Designing a nanobody against an actinomycete regulatory protein

The target is a regulatory protein from Actinomycetes, or possibly one domain of it. The site is mostly helical and mixes aromatic with charged side chains.

Target sequence: MALLAGVPDDVRRGFAAQVLGPVLDHDVRSGTGLAETLATFLDESGSWSRTAARLHLHVNTVRYRIGRVEELTGRDLGSFSDRVDLYLALRSR

Starting nanobody: QVQLQESGGGSVQAGGSLRLSCVASGSTSSIHWMDWYRQAPGKQRELVAGISRSGRTDYGDFVKGRFTISRDNAKNTVYLQMDSLKPEDTAVYYCAALVDLYGGDVEQYWGHGTQVTVSS

Predicted starting complex, target first:
């Protein structure tokens, strides 16, 4: 992400906190892997089955976790612009 | 505990339409996904469509825009609008609910199914 390399650290971290903060806080409190599941889901182009295979999880666990990410962030993982924002937020941590 | 009741199945000629309904009762606040599955004789049960609590929808590849899932949260009801029906859509259609269990686990509850028959 060449554009992110030019963004000041405090701006990048503020963006990540605003977009992903609830997900990261949830992962700290519960020990679940929402952020890892989200990152894998984005890498697999939104594929439930490929995400589940990479994480060695049941598909229903992936569907549950992605649903929680959507609830916590207010984002729609079926939307390309929301996927872009979430990806940028992950890279801005 | 979640109980699911399907309705709206029946017989229709190819090219026709049907609307399935599924009403959830019990511990419905624990439901994260409501899904429609189908199973034809001799075949494995397959996902037709799902809708999450946040409103995200997903469809099986064979749907190809012919079916639409929607929900009415006030009535705890999920609908499957099925258009341009084909004989290969003949199956028992099951409503399923993916439920959050205490401790972060998930469980799936099933309705009894409703028959959809599409004649040529």

All structures and binding outcomes here are computed predictions rather than measurements. Numbering is sequential along each chain, not by an antibody scheme. Each variant mutates the template, meaning the best binder so far.

Q: Binder R53 forms a salt bridge with target E71 near the like-charged R68, while binder R56 contacts target W48, E70 and L77. Would R53S with R56T be a step backward?

A: Yes, predicted binding worsens greatly. No reliable pose emerges, perhaps because the short side chains cannot reach the partners of these CDR2 arginines.

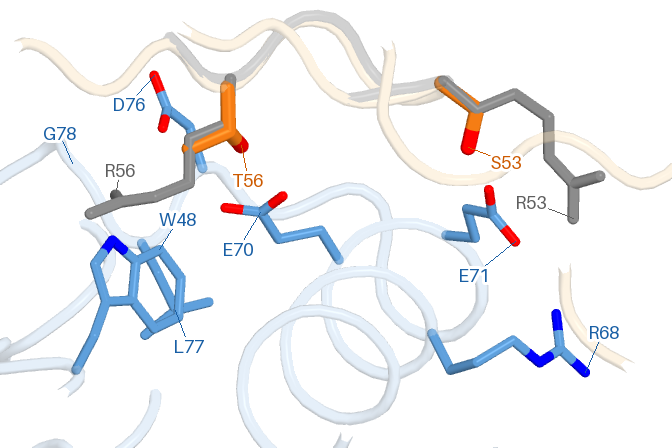
R53S and R56T laid onto the template's pose near target W48, E70 and E71, with old side chains gray, new ones orange and target residues blue. These views use one predicted model apiece and draw its polar contacts as dashes; the text goes by what most predictions agree on, which may be fewer bonds.

Q: In CDR3, binder L98 rests on target N60, and binder D100 on target Y64. Do L98I and D100E leave binding increased, decreased or unchanged?

A: Increased, in the prediction, and this becomes the template. Both contacts persist, and E100 adds a hydrogen bond to target Y64, plausibly through its longer reach, though either mutation could be responsible.

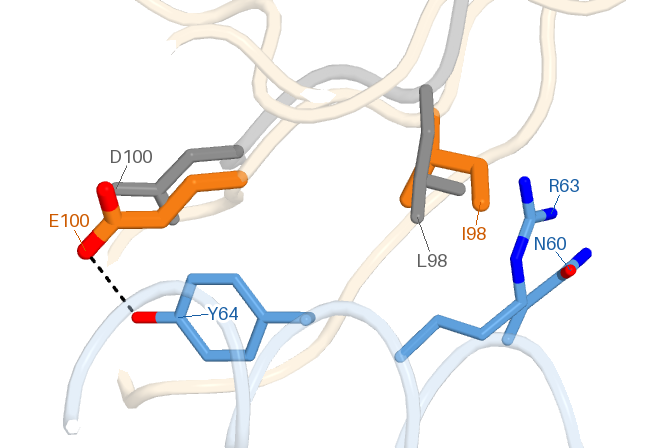
L98I and D100E beside target N60, R63 and Y64.

Q: Binder G50 grazes target R63, and binder R56 lies against target W48 and pairs with E70. Could you say whether the binder attaches better after G50Q and R56V?

A: No, it is predicted to attach far less well, with no dependable pose. Glutamine may crowd the space glycine left, and valine cannot form a salt bridge.

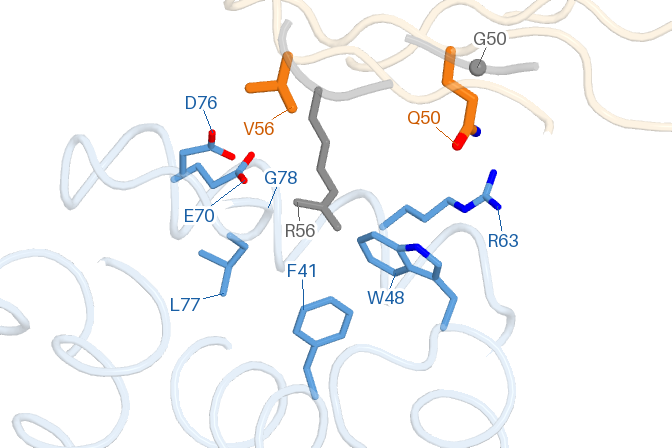
G50Q and R56V near target W48, R63 and E70.

Q: Binder D35 forms a salt bridge with target R63, and binder D58 hydrogen-bonds to target W48. Would dropping the variant with D35E and D58S mean missing a better binder?

A: No, computed binding declines sharply, and the pose is uncertain. Glutamate keeps the charge, so its extra length may fit poorly, or serine may cover too little of target W48.

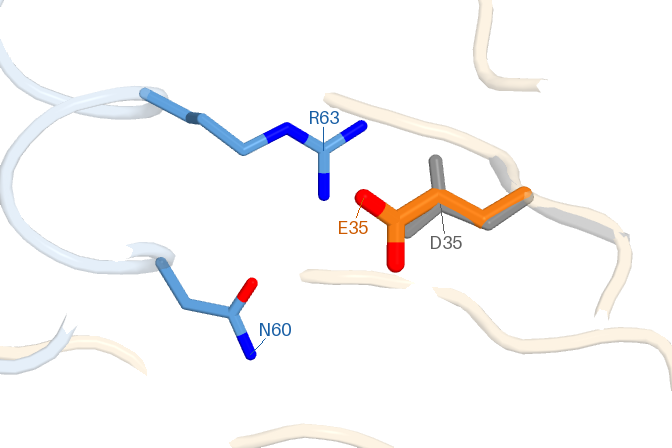
D35E laid onto the template's pose near target N60 and R63.

Q: Binder D35 pairs with target R63, and binder I98 touches target N60. Would D35R with I98L set the design back?

A: Yes, modelled binding is far worse, without a settled pose. Leucine merely restores the starting residue, so repulsion between the new arginine and target R63 is the likelier cause.

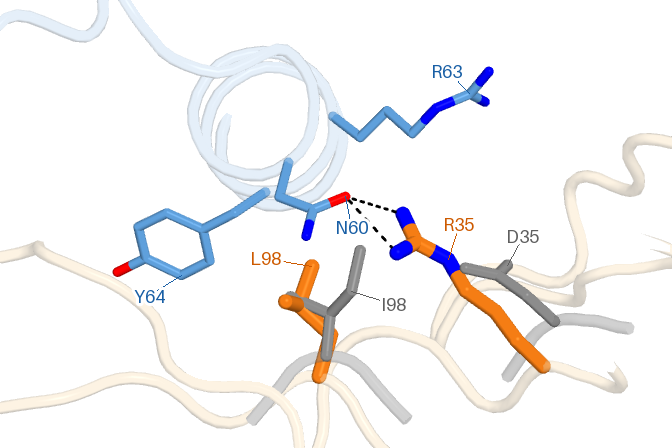
D35R and I98L near target N60, R63 and Y64.

Q: Binder W33 lies against target W48 and R63, bonding to the latter's backbone, while binder E100 bonds to target Y64. How would you classify the effect of W33Q with E100T on binding?

A: A large predicted decrease. No convincing pose remains, probably reflecting the loss of a broad aromatic surface, glutamate's reach, or both.

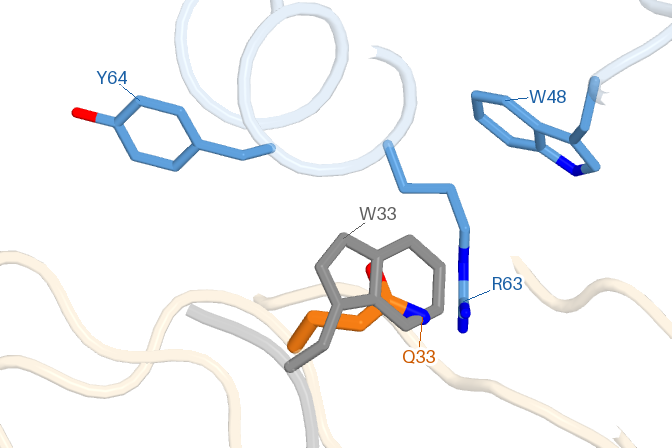
W33Q beside target W48, R63 and Y64.

Q: Binder H32 touches target Y64 and R68, while binder I98 and, faintly, Q108 touch target N60. Is attachment better after H32F, I98F and Q108S?

A: No, it is expected to be much weaker. F32 keeps only target Y64, F98 stays on target N60, and S108 has no stable partner. Despite new bonds elsewhere, binder W33 loses its backbone bond and binder R53 its salt bridge, suggesting that bulk at 98 may shift the binder.

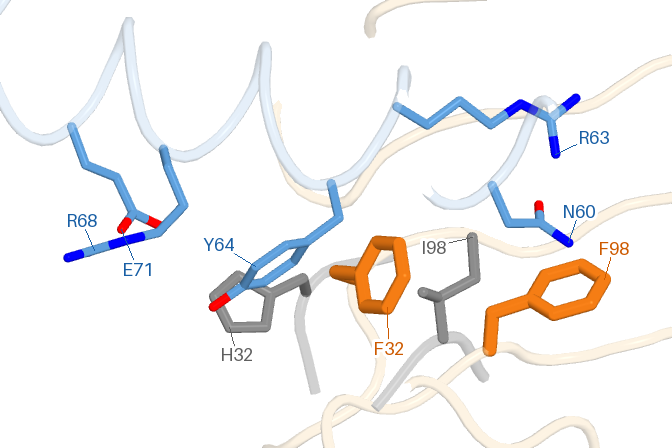
H32F and I98F near target N60, Y64 and R68.

Q: Binder H32 contacts target Y64 and R68, and binder R56 contacts target W48 and E70. If I skip H32Q with R56F, do I miss a better binder?

A: No, predicted binding falls steeply. F56 nestles among target F41, W48, I66, E70, L77 and G78, while Q32 trades target R68 for G67. The added packing apparently cannot repay the lost ring at 32 or charge at 56.

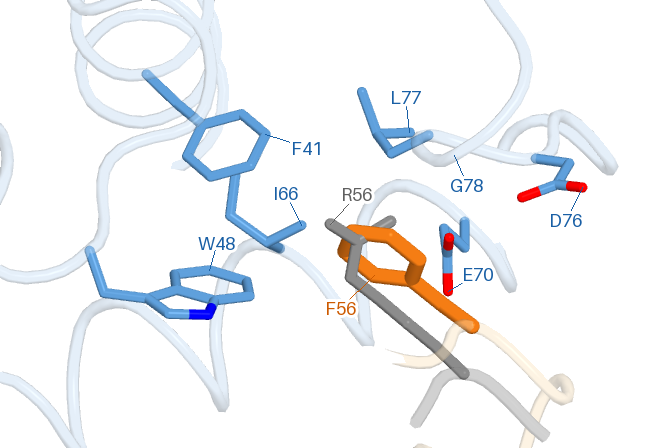
R56F among target F41, W48, I66 and L77.

Q: Binder H32 sits on target Y64 and R68, binder D58 bonds to target W48, and binder G104 brushes target Y64. Would H32F, D58F and G104R be a step backward?

A: No, a predicted step forward, giving the new template. F32 spreads across target Y64, G67, R68 and E71, F58 meets target W48, and R104 bonds to the backbone of target S30. Aromatic packing may help, but no mutation is isolated, and H32F also appeared in a much weaker variant.

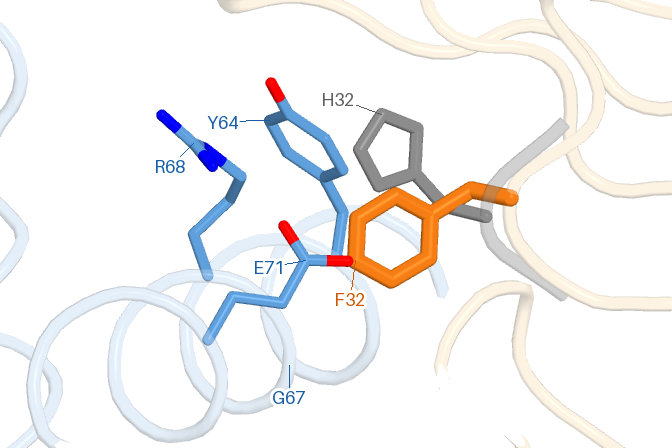
H32F beside target Y64, G67, R68 and E71.

Q: Binder F58 leans on target W48, and binder Q108 hydrogen-bonds to target N60. Do F58I and Q108T raise binding, lower it or leave it unchanged?

A: They lower computed binding greatly. Both contacts survive and I58 also reaches target R63, but binder W33 loses target W48, a rearrangement that may explain the drop.

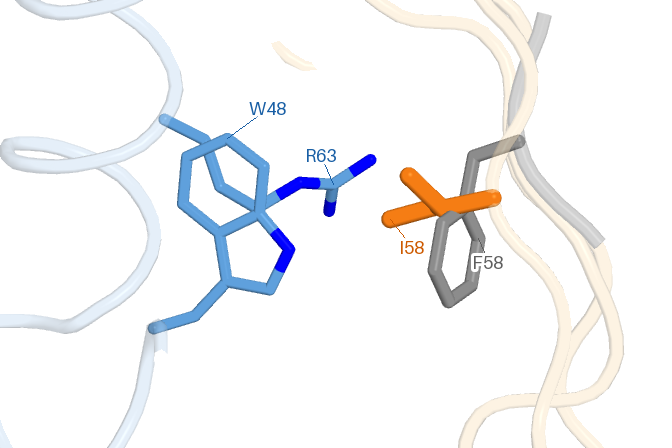
F58I beside target W48 and R63.

Q: Binder F32 covers target Y64, G67, R68 and E71, the last of which binder S54 just reaches. Could you say whether F32Y with S54T attaches better?

A: No, it is modelled to attach less well. Y32 adds hydrogen bonds to target E71 and the backbone of G67 and R68, and T54 presses on target E71. These gains do not explain the decline, though burying a hydroxyl can be costly.

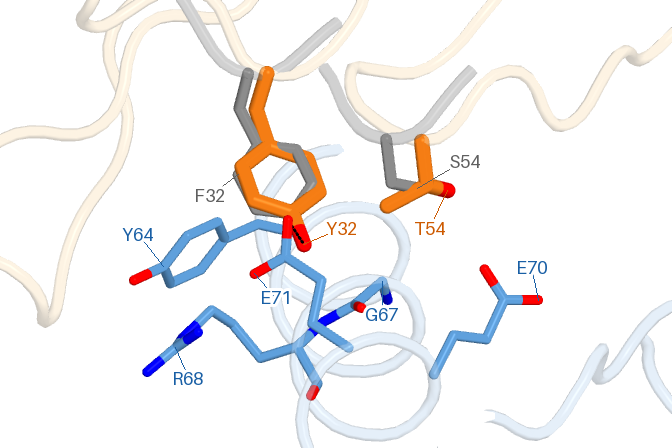
F32Y and S54T near target G67, R68 and E71.

Q: Binder D35 pairs with target R63, and binder I98 touches target N60 and R63. Would leaving out D35S with I98L mean missing a better binder?

A: No, expected binding declines heavily. S35 has no lasting contact, and binder L98 and W33 both lose target R63, although binder Y37 bonds to it. The salt bridge probably helps hold that arginine in place.

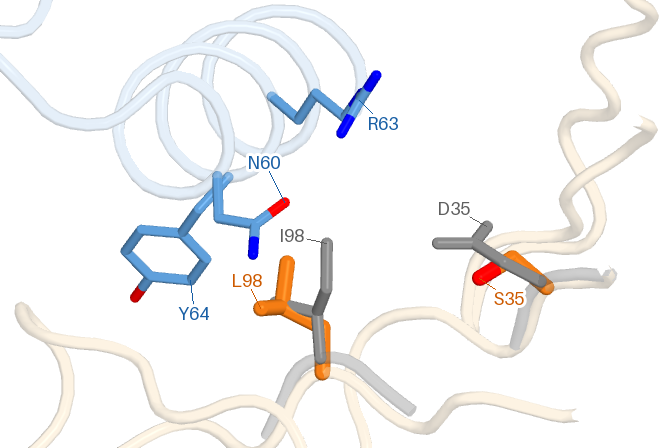
D35S and I98L near target N60, R63 and Y64.

Q: Binder R53 pairs with target E71, and binder R56 now with target E70 and D76. Would R53A with R56D be a setback?

A: Yes, a large predicted one, with no trustworthy pose. Neither replacement can make those salt bridges, and the acidic patch probably repels aspartate.

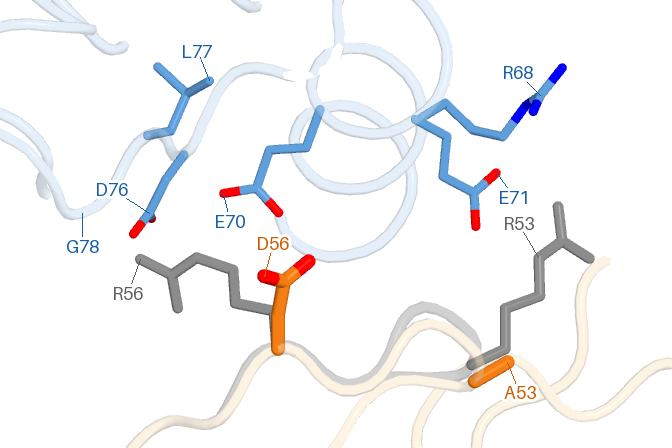
R53A and R56D laid onto the template's pose near target E70, E71 and D76.

Q: Binder S52 has no consistent target partner, and binder R104 bonds to the backbone of target S30. Is binding increased, decreased or unchanged by S52T with R104E?

A: Predicted binding is increased, and both mutations enter the template. T52 still lacks a partner, while E104 hydrogen-bonds to target H26 and lies against target T32, L34 and Y64. That fit makes E104 the likelier contributor, though it is not tested alone.

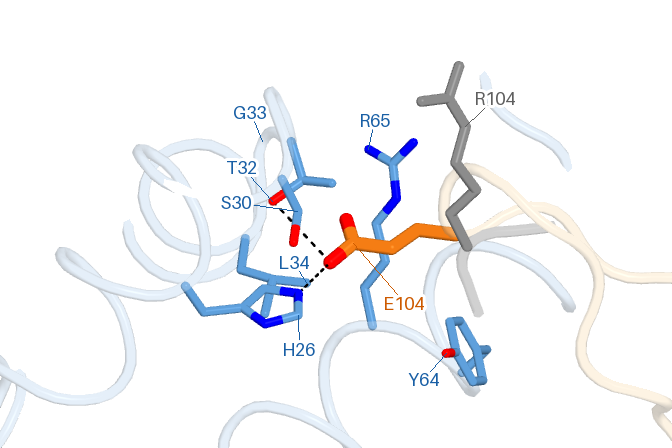
R104E among target H26, S30, T32, L34 and Y64.

Q: Binder D35, R56 and E104 bond to target R63, D76 and H26, respectively. Does the binder attach better after D35F, R56F and E104S?

A: No, computed attachment is far weaker, and the pose is unresolved. Removing these charged side chains together probably costs too much polar pairing.

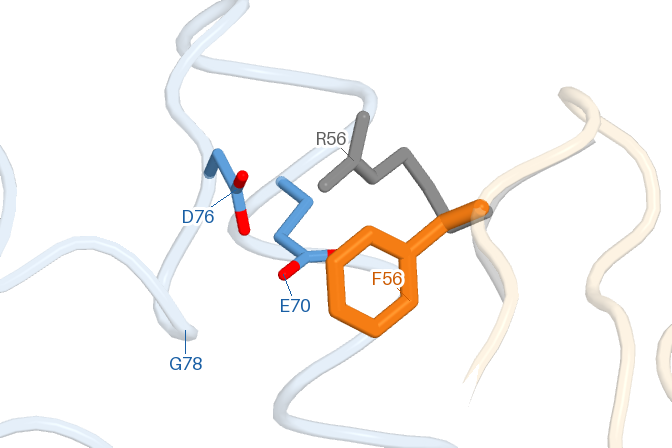
R56F laid onto the template's pose near target E70, D76 and G78.

Q: Binder S54 skims target E71, and binder F58 rests on target W48. If I drop S54T with F58V from the panel, do I miss a better binder?

A: No, predicted binding is about the same, so the template stays. T54 settles against target E71 and V58 keeps target W48, suggesting that a ring at 58 is not essential.

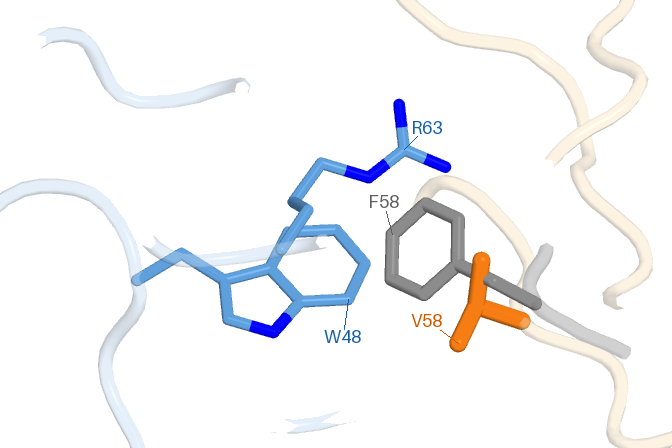
F58V beside target W48 and R63.

Q: Binder R56 forms a salt bridge with target D76, and binder D105 lightly touches target T61. Would R56Q with D105N be a step backward?

A: No, the prediction is more like standing still, and the template is kept. Q56 only grazes target E70, R75 and D76, and N105 has no regular contact, so this salt bridge seems dispensable here.

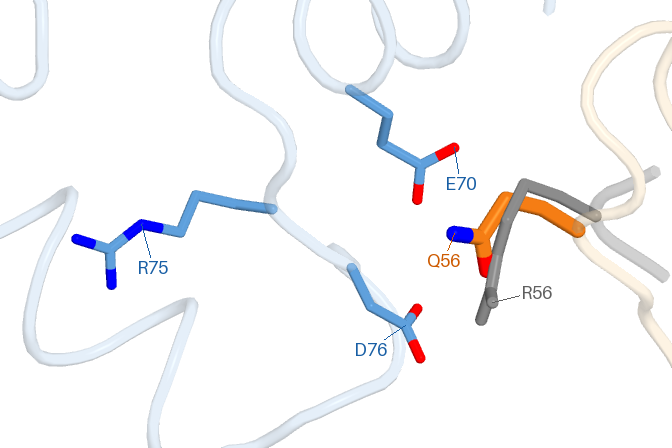
R56Q near target E70, R75 and D76.

Q: Binder F32 spans target Y64, G67, R68 and E71, and binder E104 meets target H26, T32, L34 and Y64. How would you classify binding after F32A with E104Q?

A: Greatly decreased, as modelled. A32 retains only target Y64, Q104 keeps the bond to target H26 but loses L34, and binder W33 slips off target W48. Losing the ring may let the interface slide, though the lost charge could also matter.

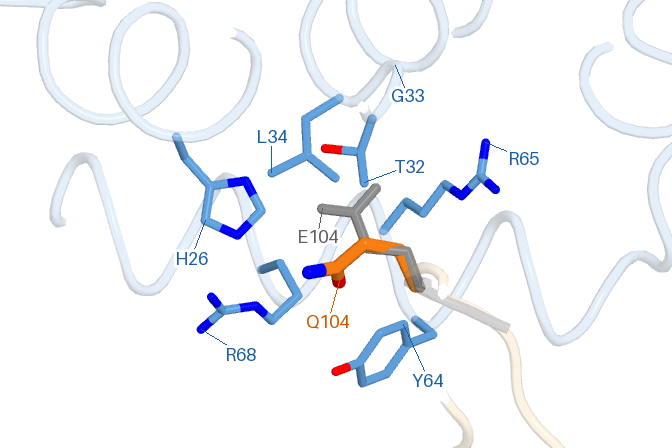
E104Q among target H26, T32, Y64 and R65.

Q: Binder D35 pairs with target R63, and binder I98 lies against target N60 and R63. Could you say whether D35Q with I98Q attaches better?

A: No, it is predicted to attach far less well and finds no clear pose. The likely reason is that glutamine supplies neither aspartate's charge nor isoleucine's nonpolar surface.

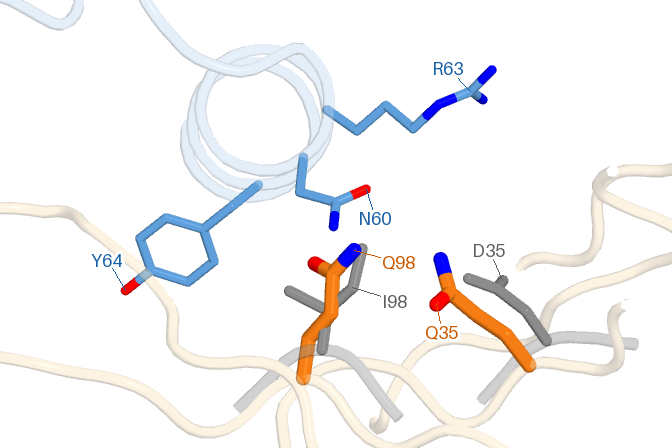
D35Q and I98Q near target N60, R63 and Y64.

The best design carries H32F, S52T, D58F, L98I, D100E and G104E, and is predicted to bind far better than the start, with a confidently modelled interface.

Final sequence: QVQLQESGGGSVQAGGSLRLSCVASGSTSSIFWMDWYRQAPGKQRELVAGITRSGRTFYGDFVKGRFTISRDNAKNTVYLQMDSLKPEDTAVYYCAAIVELYGEDVEQYWGHGTQVTVSS

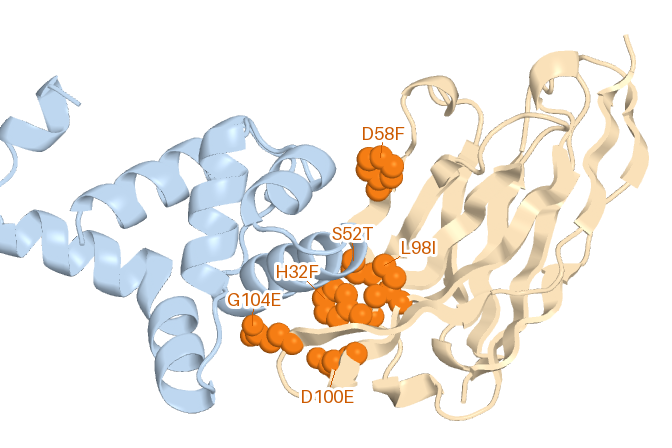
The final complex, with the target pale blue, the binder pale orange and side chains that differ from the start as orange spheres.

The predictions favor a binder that grips the target helix bearing R63 and Y64, although mutations always come in groups, so individual preferences are inferred. In CDR1, they favor phenylalanine at 32 along that helix, tryptophan at 33 against target W48 and R63, and aspartate at 35 paired with target R63. In CDR2, they favor arginine at 53 for target E71 and a nonpolar side chain at 58 for target W48: phenylalanine or valine fits, though isoleucine fares badly alongside Q108T. Binder position 56 accepts arginine or glutamine. In CDR3, they favor isoleucine at 98, valine at 106 and glutamine at 108 around target N60, with glutamates at 100 and 104 reaching target Y64 and H26.

The predictions argue against replacing binder D35, W33 or R53, shrinking position 32, or pointing an acid at target E70 and D76. They also caution against chasing extra contacts, since a variant can gain packing or hydrogen bonds and still be predicted to bind less well.